Fitting an antibody to an ABM domain protein

How can a binder cover greasy side chains when charged ones sit right beside them? Burying nonpolar surface is favorable, but burying a charge without a partner is costly. This site on the ABM domain-containing protein of Carbonactinospora thermoautotrophica presents both kinds of chemistry. All structures and binding effects here are computed estimates, untested by experiment.

Target: MKTSRDVPASPPRSTAKLRVVHLVRLHEGAEARFLEAYEQVGRQITTVQGHLSGQLCQSTEDPLQWIITSEWQAPEHYFAWLEGDGHRELVAPMHACVQESRSFRFTVRRETAS

Starting antibody Fv: VH: EVQLQQSGPVLVKPGASVKISCKASGYPFTSYIMHWVRQSNGKSLEWIGRIIPEDDETSYKHNFKDKASLTVDKSSSTAYMELHSLTSEDSAVYYCARSRLGYWGQGTTLTVSS VL: QAVVTQESALTTSPGETVTLTCRSSTGAIKSRAFTNWVQEKPDHLFTGLIAGTGKRGPGVPARFSGSLIGDKAALTITGAQTEDEAIYFCALLIGDLQVFGGGTKLTVL

Modelled complex:
């Protein structure tokens, strides 16, 4: 039998880090408002316990196609933030820029860093 | 002003399905998570699951995955819970509750009797 | 699998300070943000008392406060009143699930 490399065990889903991905398509002409709205959310979300990082990424091929992604120490932190009082008002300006979106949540099984 | 008005009591036979409604008013429906909870024997609370109205994402306690189905109708600001394959063990009072369990419906009594 | 444990019953007197606790079988509760406190009064009247960050629900008196004490979440009633006689539930966010404790019956004599 050929040997394969040992693969480290993944953390249990309940204790693993969470990666959230929102695929969004902007309305025409909404980019400047969207960037400003993201910065407003960013000022609050960076104070939230368990928030580790966030990125706003634009497609290299379609200027209206974007990803909002964030990483959380555990799922509880994200879901607690999602239920927070005033959350709708905080995200509403960003949502107004969005024509359509889909959201995905992933547990982090492996990661590498340079 | 926040109100969660639930549908009336239900008496059904074993094996039936029922759909319980929770009509929300006084707040922006799609901005808050809706939880479903039951109270059996007048004492213990069991969390059944929750739905995020914005994208229809659901989570269920493991033992309710095949028992309950959560949906929303955004146009009427109404959340629904369908309960399947009912047995006498499902007789309880069922509640909807908004994010952070801050506002509760009045309860819907379900009696499953032969 | 997670079990949330509360005192089954506590007795206090009007004007006294009483603290109810909530413990998770999965370990220390790491943030107030994971805890919600709910009051049940007669006729199945449920009211949210304390939401995650310590915010009191609508119409909830200032004598109710939430905190973390050691590994547990805590609900403190400073200056209990006779109308505070009720059953108190905590709900803990564990993963993406809410898990209820068994409830504490508070008697105010």
């Amino acid at each position: 039998m050929k040997t394969s490399r040992d693969v480290p065990a993944s953390p249990p889903r309940s204790t693993a880090k969470l990666r959230v991905v929102h695929l969004v398509r902007l309305h025409e002409g909404a980019e400047a408002r969207f960037l400003e709205a993201y910065e407003q959310v960013g000022r609050q979300i960076t104070t939230v316990q368990g928030h580790l990082s966030g990125q706003l990424c634009q497609s290299t091929e379609d200027p209206l196609q974007w990803i909002i992604t964030s990483e959380w120490q555990a799922p509880e932190h994200y879901f607690a933030w999602l239920e927070g009082d005033g959350h709708r008002e905080l995200v509403a300006p960003m949502h107004a820029c969005v024509q359509e979106s889909r959201s995905f949540r992933f547990t982090v099984r492996r990661e590498t860093a340079s | 002003e926040v109100q969660l008005q639930q549908s009336g009591p239900v008496l059904v036979k074993p094996g039936a399905s029922v759909k319980i409604s929770c009509k929300a008013s006084g707040y922006p429906f799609t901005s808050y998570i809706m939880h479903w909870v039951r109270q059996s024997n007048g004492k213990s609370l069991e969390w059944i699951g929750r739905i995020i109205p914005e994208d229809d994402e659901t989570s269920y306690k493991h033992n309710f995955k095949d028992k309950a189905s959560l949906t929303v109708d955004k146009s009427s600001s109404t959340a629904y819970m369908e309960l399947h394959s009912l047995t006498s063990e499902d007789s309880a009072v069922y509640y909807c509750a908004r994010s952070r369990l801050g506002y509760w419906g009045q309860g819907t009594t379900l009696t499953v009797s032969s | 699998q997670a079990v949330v444990t509360q005192e089954s019953a506590l007795t206090t007197s009007p004007g006294e300070t009483v603290t109810l606790t909530c413990r998770s079988s999965t370990g220390a509760i790491k943030s107030r943000a994971f805890t919600n406190w709910v009051q049940e009064k007669p006729d199945h009247l449920f009211t949210g008392l304390i939401a995650g960050t310590g915010k009191r629900g609508p119409g909830v008196p200032a004598r109710f406060s939430g905190s973390l004490i050691g590994d547990k979440a805590a609900l403190t009633i400073t200056g209990a009143q006779t109308e505070d006689e009720a059953i108190y539930f905590c709900a803990l966010l564990i993963g993406d699930l809410q898990v209820f404790g068994g409830g504490t019956k508070l008697t105010v004599l």

Numbering is sequential along each chain. Binder residues carry VH or VL, and all others belong to the target.

What happens with VH R50L and VH R100Y? VH Arg50 grazes Phe79, while VH Arg100, in CDR-H3, packs against Glu83 and hydrogen-bonds with it and the Ala80 backbone.

Prediction: The mutant comes out far behind the starting design, with no reliable pose. Removing two positive charges facing an acidic helix may be responsible.

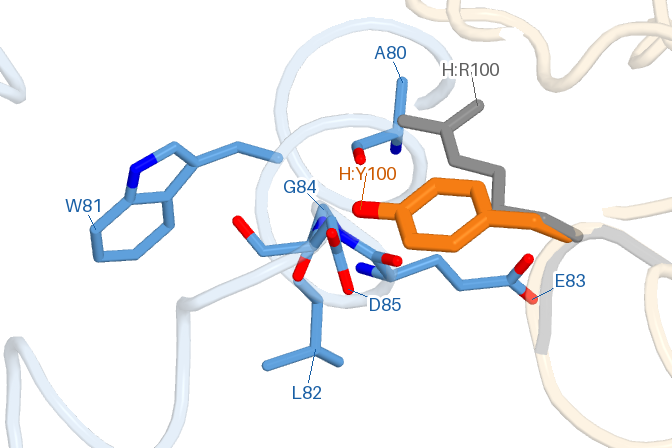
VH R100Y overlaid on the earlier pose near Ala80, Glu83 and Asp85, with the old side chain gray, the new orange and target residues blue. Only one of the repeated predictions is pictured each time, with dashes for its possible hydrogen bonds; a bond that most other predictions lack is treated as absent in the text.

How do VH D55G and VL L93F fare? VH Asp55 forms a salt bridge with Arg105, and VL Leu93, in CDR-L3, rests on Glu76, Phe79 and Ala80.

Prediction: Predicted affinity is higher, making this the running best. VH Gly55 has no steady contact, but VL Phe93 also reaches Glu83, and VH Ser59 hydrogen-bonds to Arg105. Broader packing or a more flexible CDR-H2 could explain the gain.

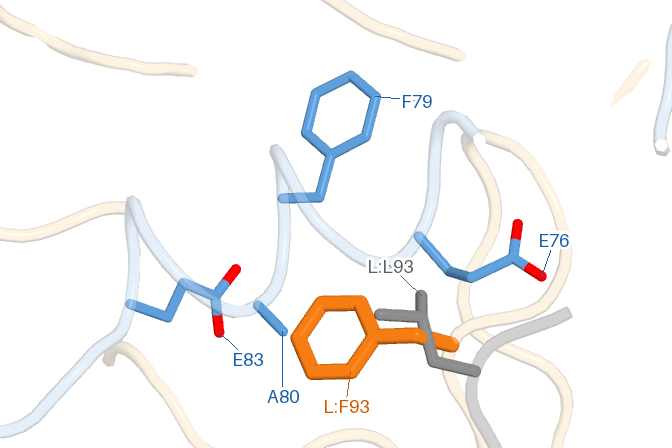
VL L93F beside Glu76, Phe79, Ala80 and Glu83.

What about VH P28L with VH R50Y? VH Pro28, in CDR-H1, lies against Arg88, and VH Arg50 now packs on Phe79.

Prediction: The pair is expected to hurt. VH Tyr50 keeps Phe79 and hydrogen-bonds to Arg105, but VH Leu28 leaves Arg88 and VH Ser59 loses its bond, perhaps a poor trade.

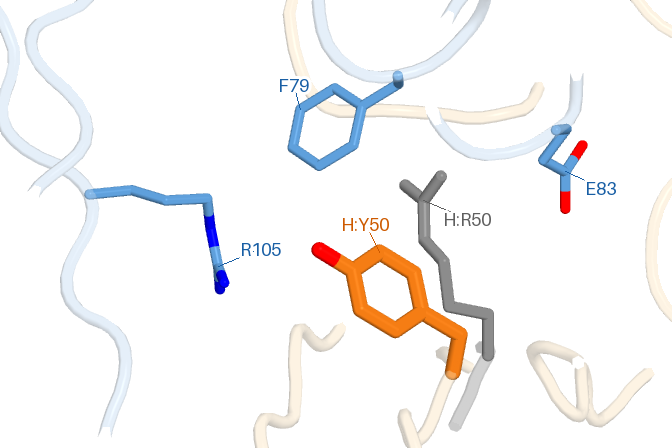
VH R50Y with Phe79, Glu83 and Arg105.

Where do VL F93N and VL G95K lead? VL Phe93 covers the helix around Phe79, and VL Gly95 bonds to Glu76 through its backbone.

Prediction: This mutant scores far below the running best and has no dependable pose. Asparagine probably suits the nonpolar patch poorly, and lysine may strain the loop.

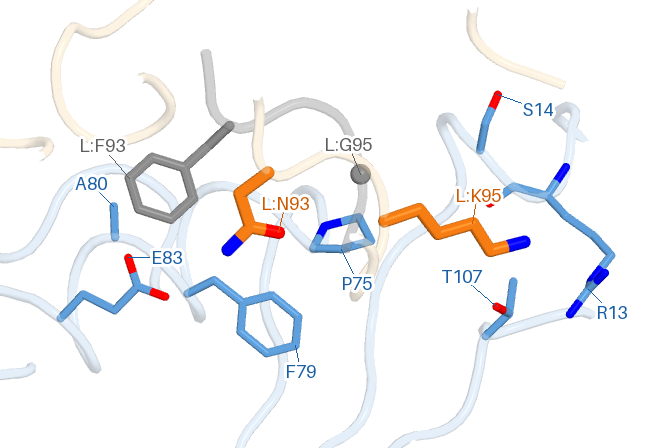
VL G95K and VL F93N with Pro75, Phe79, Ala80 and Glu83.

What follows from VH I52V and VL G95D? VH Ile52 only brushes Leu82, while VL Gly95 holds Glu76.

Prediction: Predicted affinity is much lower, and the pose is uncertain. Aspartate might repel Glu76 or disturb a turn that favors glycine.

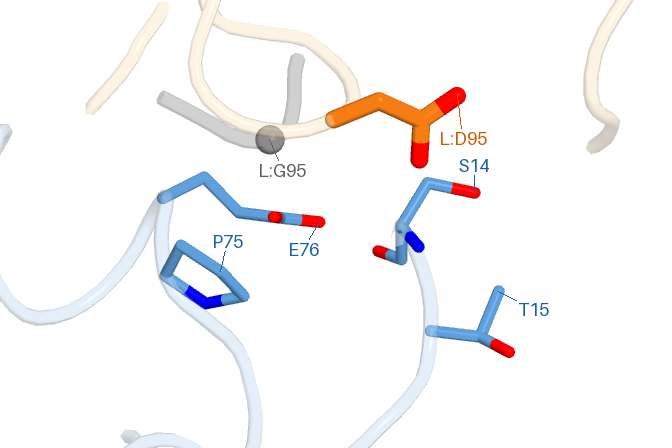
VL G95D overlaid on the earlier pose near Pro75 and Glu76.

What do VH E54Y and VL F34H do? VH Glu54 skims His95, and VL Phe34, in CDR-L1, covers Glu76, His77 and Ala80.

Prediction: The mutant comes out level, and neither change is kept. VH Tyr54 packs against His95, while VL His34 hydrogen-bonds to His77 but leaves Ala80. Gains and losses seem to cancel.

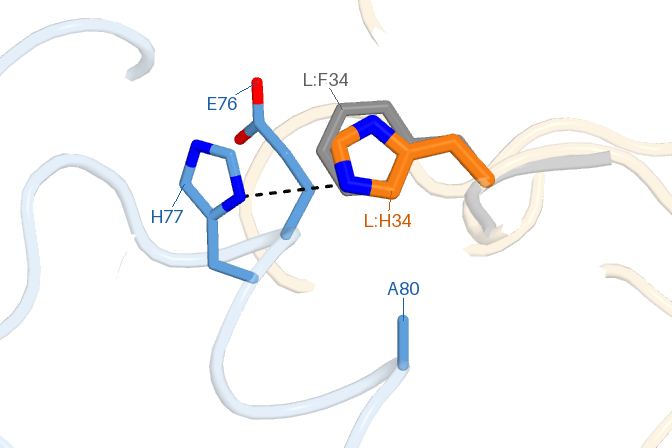
VL F34H beside Glu76, His77 and Ala80.

How do VH H35N and VL D96L compare? VH His35 hydrogen-bonds to Glu83, and VL Asp96 touches Phe79.

Prediction: They come out behind. VL Leu96 adds Pro75 and VH Arg50 pairs with Glu83, but the shorter VH Asn35 hardly reaches that glutamate. The lost hydrogen bond may outweigh the gains.

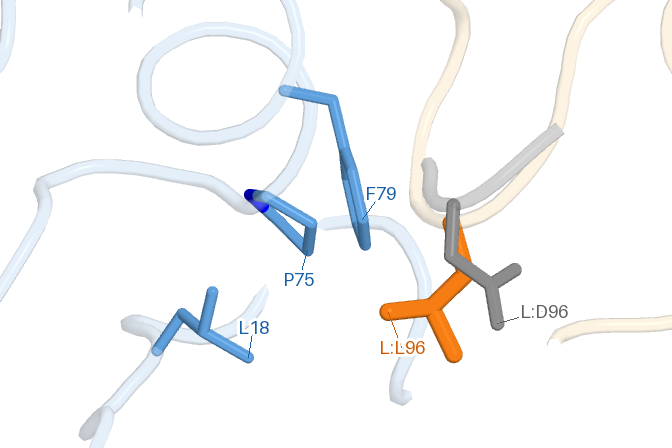
VL D96L with Leu18, Pro75 and Phe79.

What about VH S31D and VH E57D? VH Ser31 touches Arg88, while VH Glu57 lies along Ser103 and Arg105, forming a salt bridge with the latter.

Prediction: Expected affinity is about the same, so the running best stands. VH Asp31 gains a salt bridge to Arg88, and VH Asp57 keeps its own but loses its packing, possibly an even exchange.

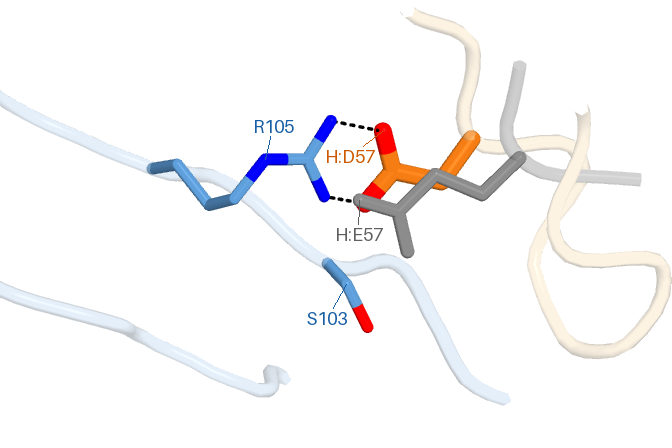
VH E57D beside Ser103 and Arg105.

How does VL F93M fare with VL G95K? VL Phe93 spans Glu76, Phe79, Ala80 and Glu83, and VL Gly95 bonds to Glu76.

Prediction: The mutant scores below the running best. VL Met93 covers only Phe79 and Ala80, while VL Lys95 meets Pro75 and keeps one bond to Glu76. The earlier VL Lys95 mutant differs only in having asparagine at VL 93 and falls further, suggesting that this position prefers a nonpolar side chain.

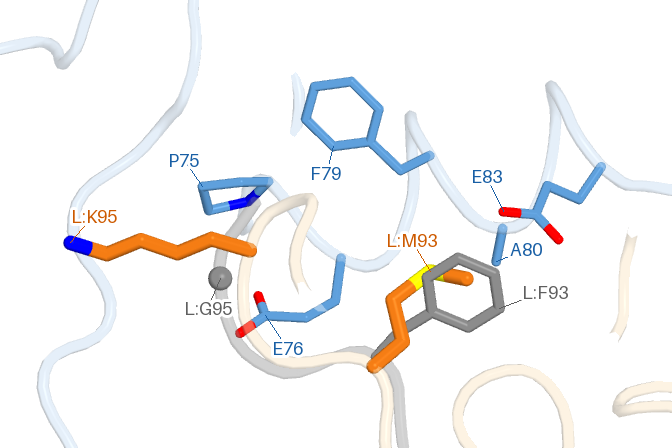
VL F93M and VL G95K with Pro75, Glu76, Phe79 and Ala80.

What comes of VL I94K and VL G95N? VL Ile94 grazes Glu76, which the VL Gly95 backbone binds.

Prediction: They are expected to hurt badly, and no trustworthy pose emerges. This turn may need glycine's flexibility, though each replacement comes with a second change.

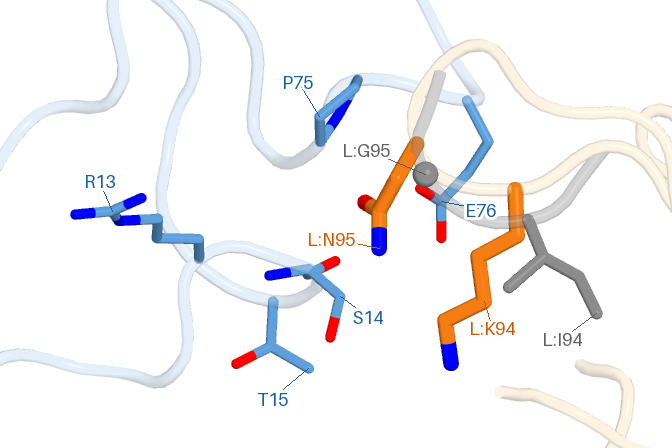
VL G95N and VL I94K overlaid on the earlier pose near Pro75 and Glu76.

What happens with VH R100K and VL F34T? VH Arg100 bonds to the backbone of Ala80 and Glu83, and VL Phe34 covers Glu76, His77 and Ala80.

Prediction: Predicted affinity is far lower. VH Lys100 stays on Glu83 but loses the bonds to the target backbone, and VL Thr34 touches only Glu76. Both losses plausibly loosen the hold on the helix.

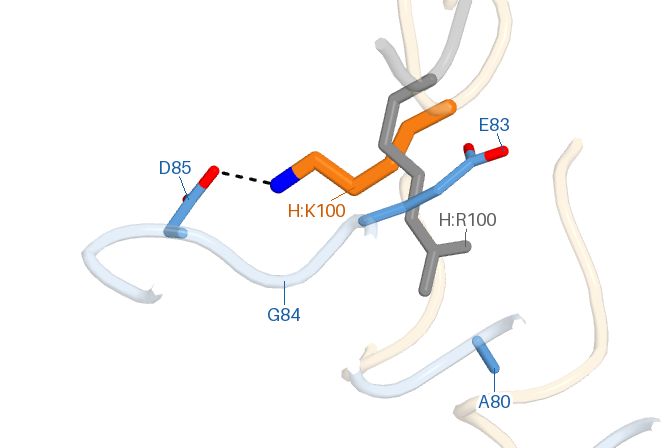
VH R100K with Ala80, Glu83 and Asp85.

Where do VH S31D and VL T53N land? VH Ser31 meets Arg88, and VL Thr53, in CDR-L2, has no lasting contact.

Prediction: They tie with the running best, which stays. VL Asn53 remains unengaged, and VH Asp31 touches Arg88 without a salt bridge this time, so that pairing looks unreliable.

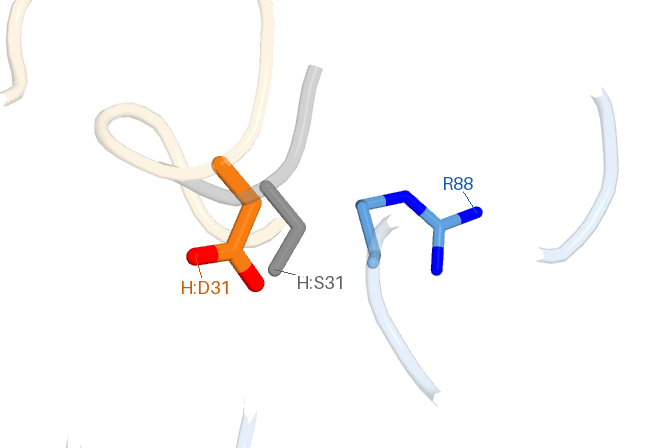
VH S31D beside Arg88.

What do VH Y32S and VL D96E do? VH Tyr32 leans on Arg88, and VL Asp96 on Phe79.

Prediction: The mutant comes out ahead and becomes the running best. VH Ser32 scarcely meets Arg88, but VL Glu96 reaches Pro75 and forms a salt bridge with Arg105, while VH Arg50 pairs with Glu83. Glutamate's extra length probably contributes.

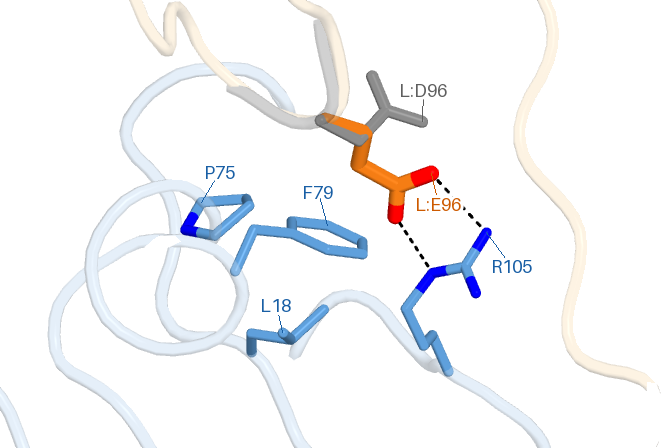
VL D96E with Pro75, Phe79 and Arg105.

How about VL F34I with VL K55R? VL Phe34 lies across Glu76, His77 and Ala80, and VL Lys55 touches Asp85.

Prediction: Expected affinity is much lower. The pose shifts, and although VL Arg55 forms a salt bridge with Asp85, VL Ile34 retains only Glu76. Like threonine, isoleucine may fail to replace a flat ring.

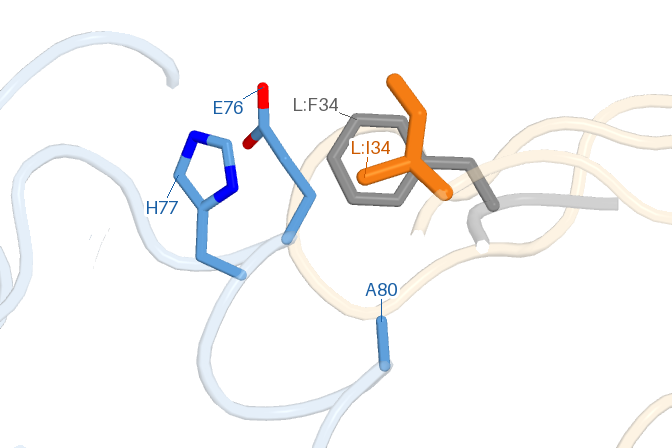
VL F34I beside Glu76, His77 and Ala80.

What follows from VH I52T and VH E57L? VH Ile52 brushes Leu82, while VH Glu57 contacts Tyr78 and Ser103 and pairs with Arg105.

Prediction: The mutant scores above the running best and replaces it. VH Leu57 packs against Phe79, Ser103 and Arg105, VH Thr52 grazes Arg88, and VH Thr30, VH Pro53 and VH Glu54 engage that arginine. Nonpolar packing may repay the lost salt bridge, especially with VL Glu96 available to Arg105.

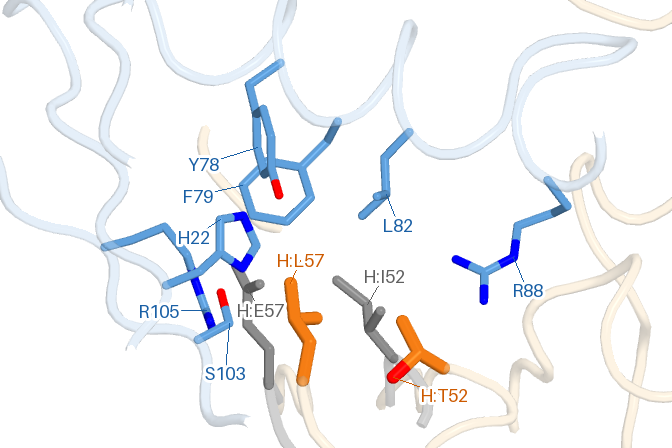
VH E57L and VH I52T with Phe79, Arg88, Ser103 and Arg105.

How do VH R100K and VL I94N fare? VH Arg100 packs against and bonds to Glu83, and VL Ile94 skims Glu76.

Prediction: They come out far behind, without a reliable pose. The shared loss of VH Arg100 with other mutants points to that position, but does not prove it responsible.

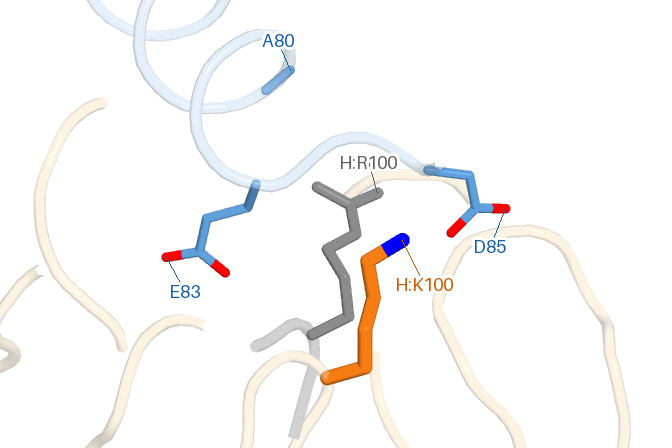
VH R100K with Ala80, Glu83 and Asp85.

What about VH P53V and VL F93L? VH Pro53 rests on Arg88, and VL Phe93 on Glu76, Phe79, Ala80 and Glu83.

Prediction: The pair is expected to help and gives a new running best. VH Val53 has no steady contact, and the restored VL Leu93 gives up Glu83. VH Pro28 and VH Ser31 return to Arg88, the serine also reaching Ala92, while two salt bridges vanish. The contacts do not clearly explain the gain, but VL 93 evidently needs no ring.

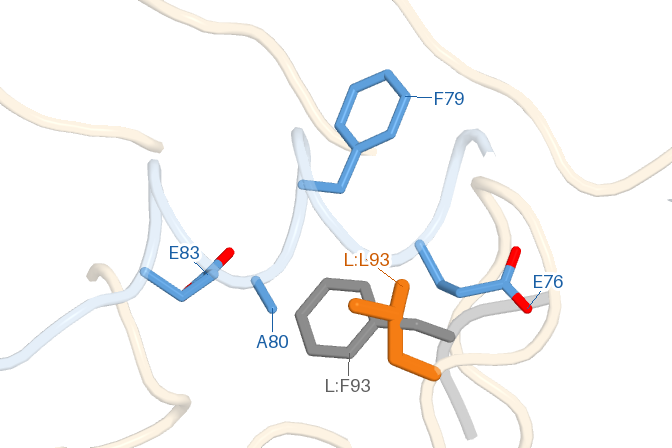
VL F93L beside Glu76, Phe79, Ala80 and Glu83.

What comes of VH T52M and VH R100K? VH Thr52 grazes Leu82, while VH Arg100 holds Glu83 and pairs with Asp85.

Prediction: Predicted affinity is far lower. VH Met52 packs against Leu82 and VH Lys100 keeps the salt bridge, but CDR-H1 loses contacts with Arg88, Ala92 and His95. Methionine may displace that loop, or lysine may lack the breadth of arginine's guanidinium group.

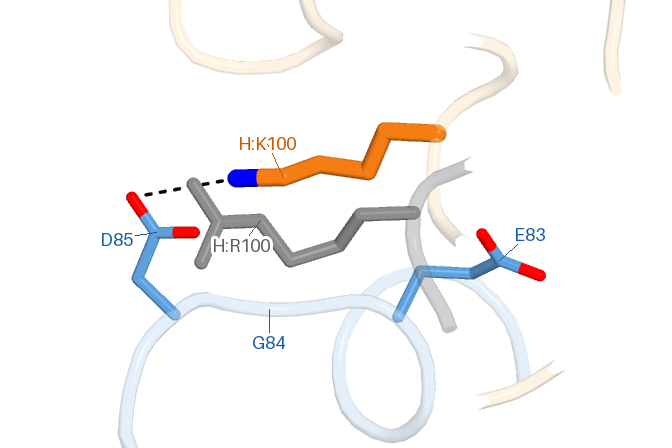
VH R100K with Glu83, Gly84 and Asp85.

The overall best carries VH Y32S, VH I52T, VH P53V, VH D55G, VH E57L and VL D96E. It comes out far ahead of the start in the prediction, with a confidently modeled interface.

Final design: VH: EVQLQQSGPVLVKPGASVKISCKASGYPFTSSIMHWVRQSNGKSLEWIGRITVEGDLTSYKHNFKDKASLTVDKSSSTAYMELHSLTSEDSAVYYCARSRLGYWGQGTTLTVSS VL: QAVVTQESALTTSPGETVTLTCRSSTGAIKSRAFTNWVQEKPDHLFTGLIAGTGKRGPGVPARFSGSLIGDKAALTITGAQTEDEAIYFCALLIGELQVFGGGTKLTVL

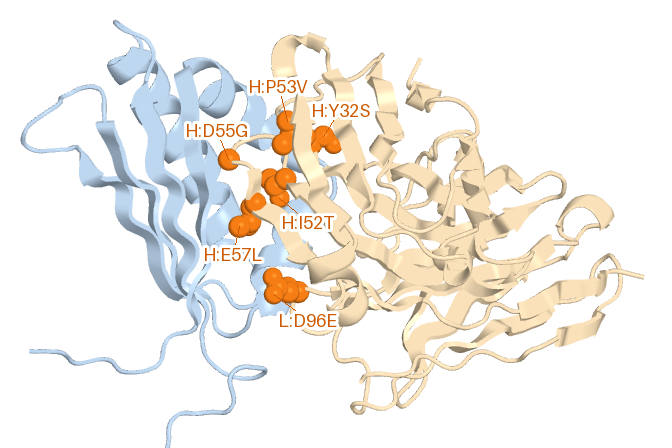
The final complex, with the target pale blue, the binder pale orange and side chains that differ from the start as orange spheres.

What does this target want? With changes always paired, single positions are hard to judge, but the predictions favor a firm hold on the helix from Glu76 to Glu83. That means arginine at VH 100 and histidine at VH 35 for Glu83, a ring at VL 34, and leucine or phenylalanine at VL 93 over Phe79 and Ala80. VH Arg50 also covers Phe79, VH Ile33 covers Leu82, and VL Lys55 pairs with Asp85.

Toward the strand, they favor leucine at VH 57 for packing, glutamate at VL 96 for Arg105, and glycine at VH 55, whose backbone bonds to Ser101 and Ser103. They argue against replacing VH Arg100, even with lysine, or VL Gly95, and against beta-branched residues at VL 34. An added salt bridge is no guarantee of higher predicted affinity.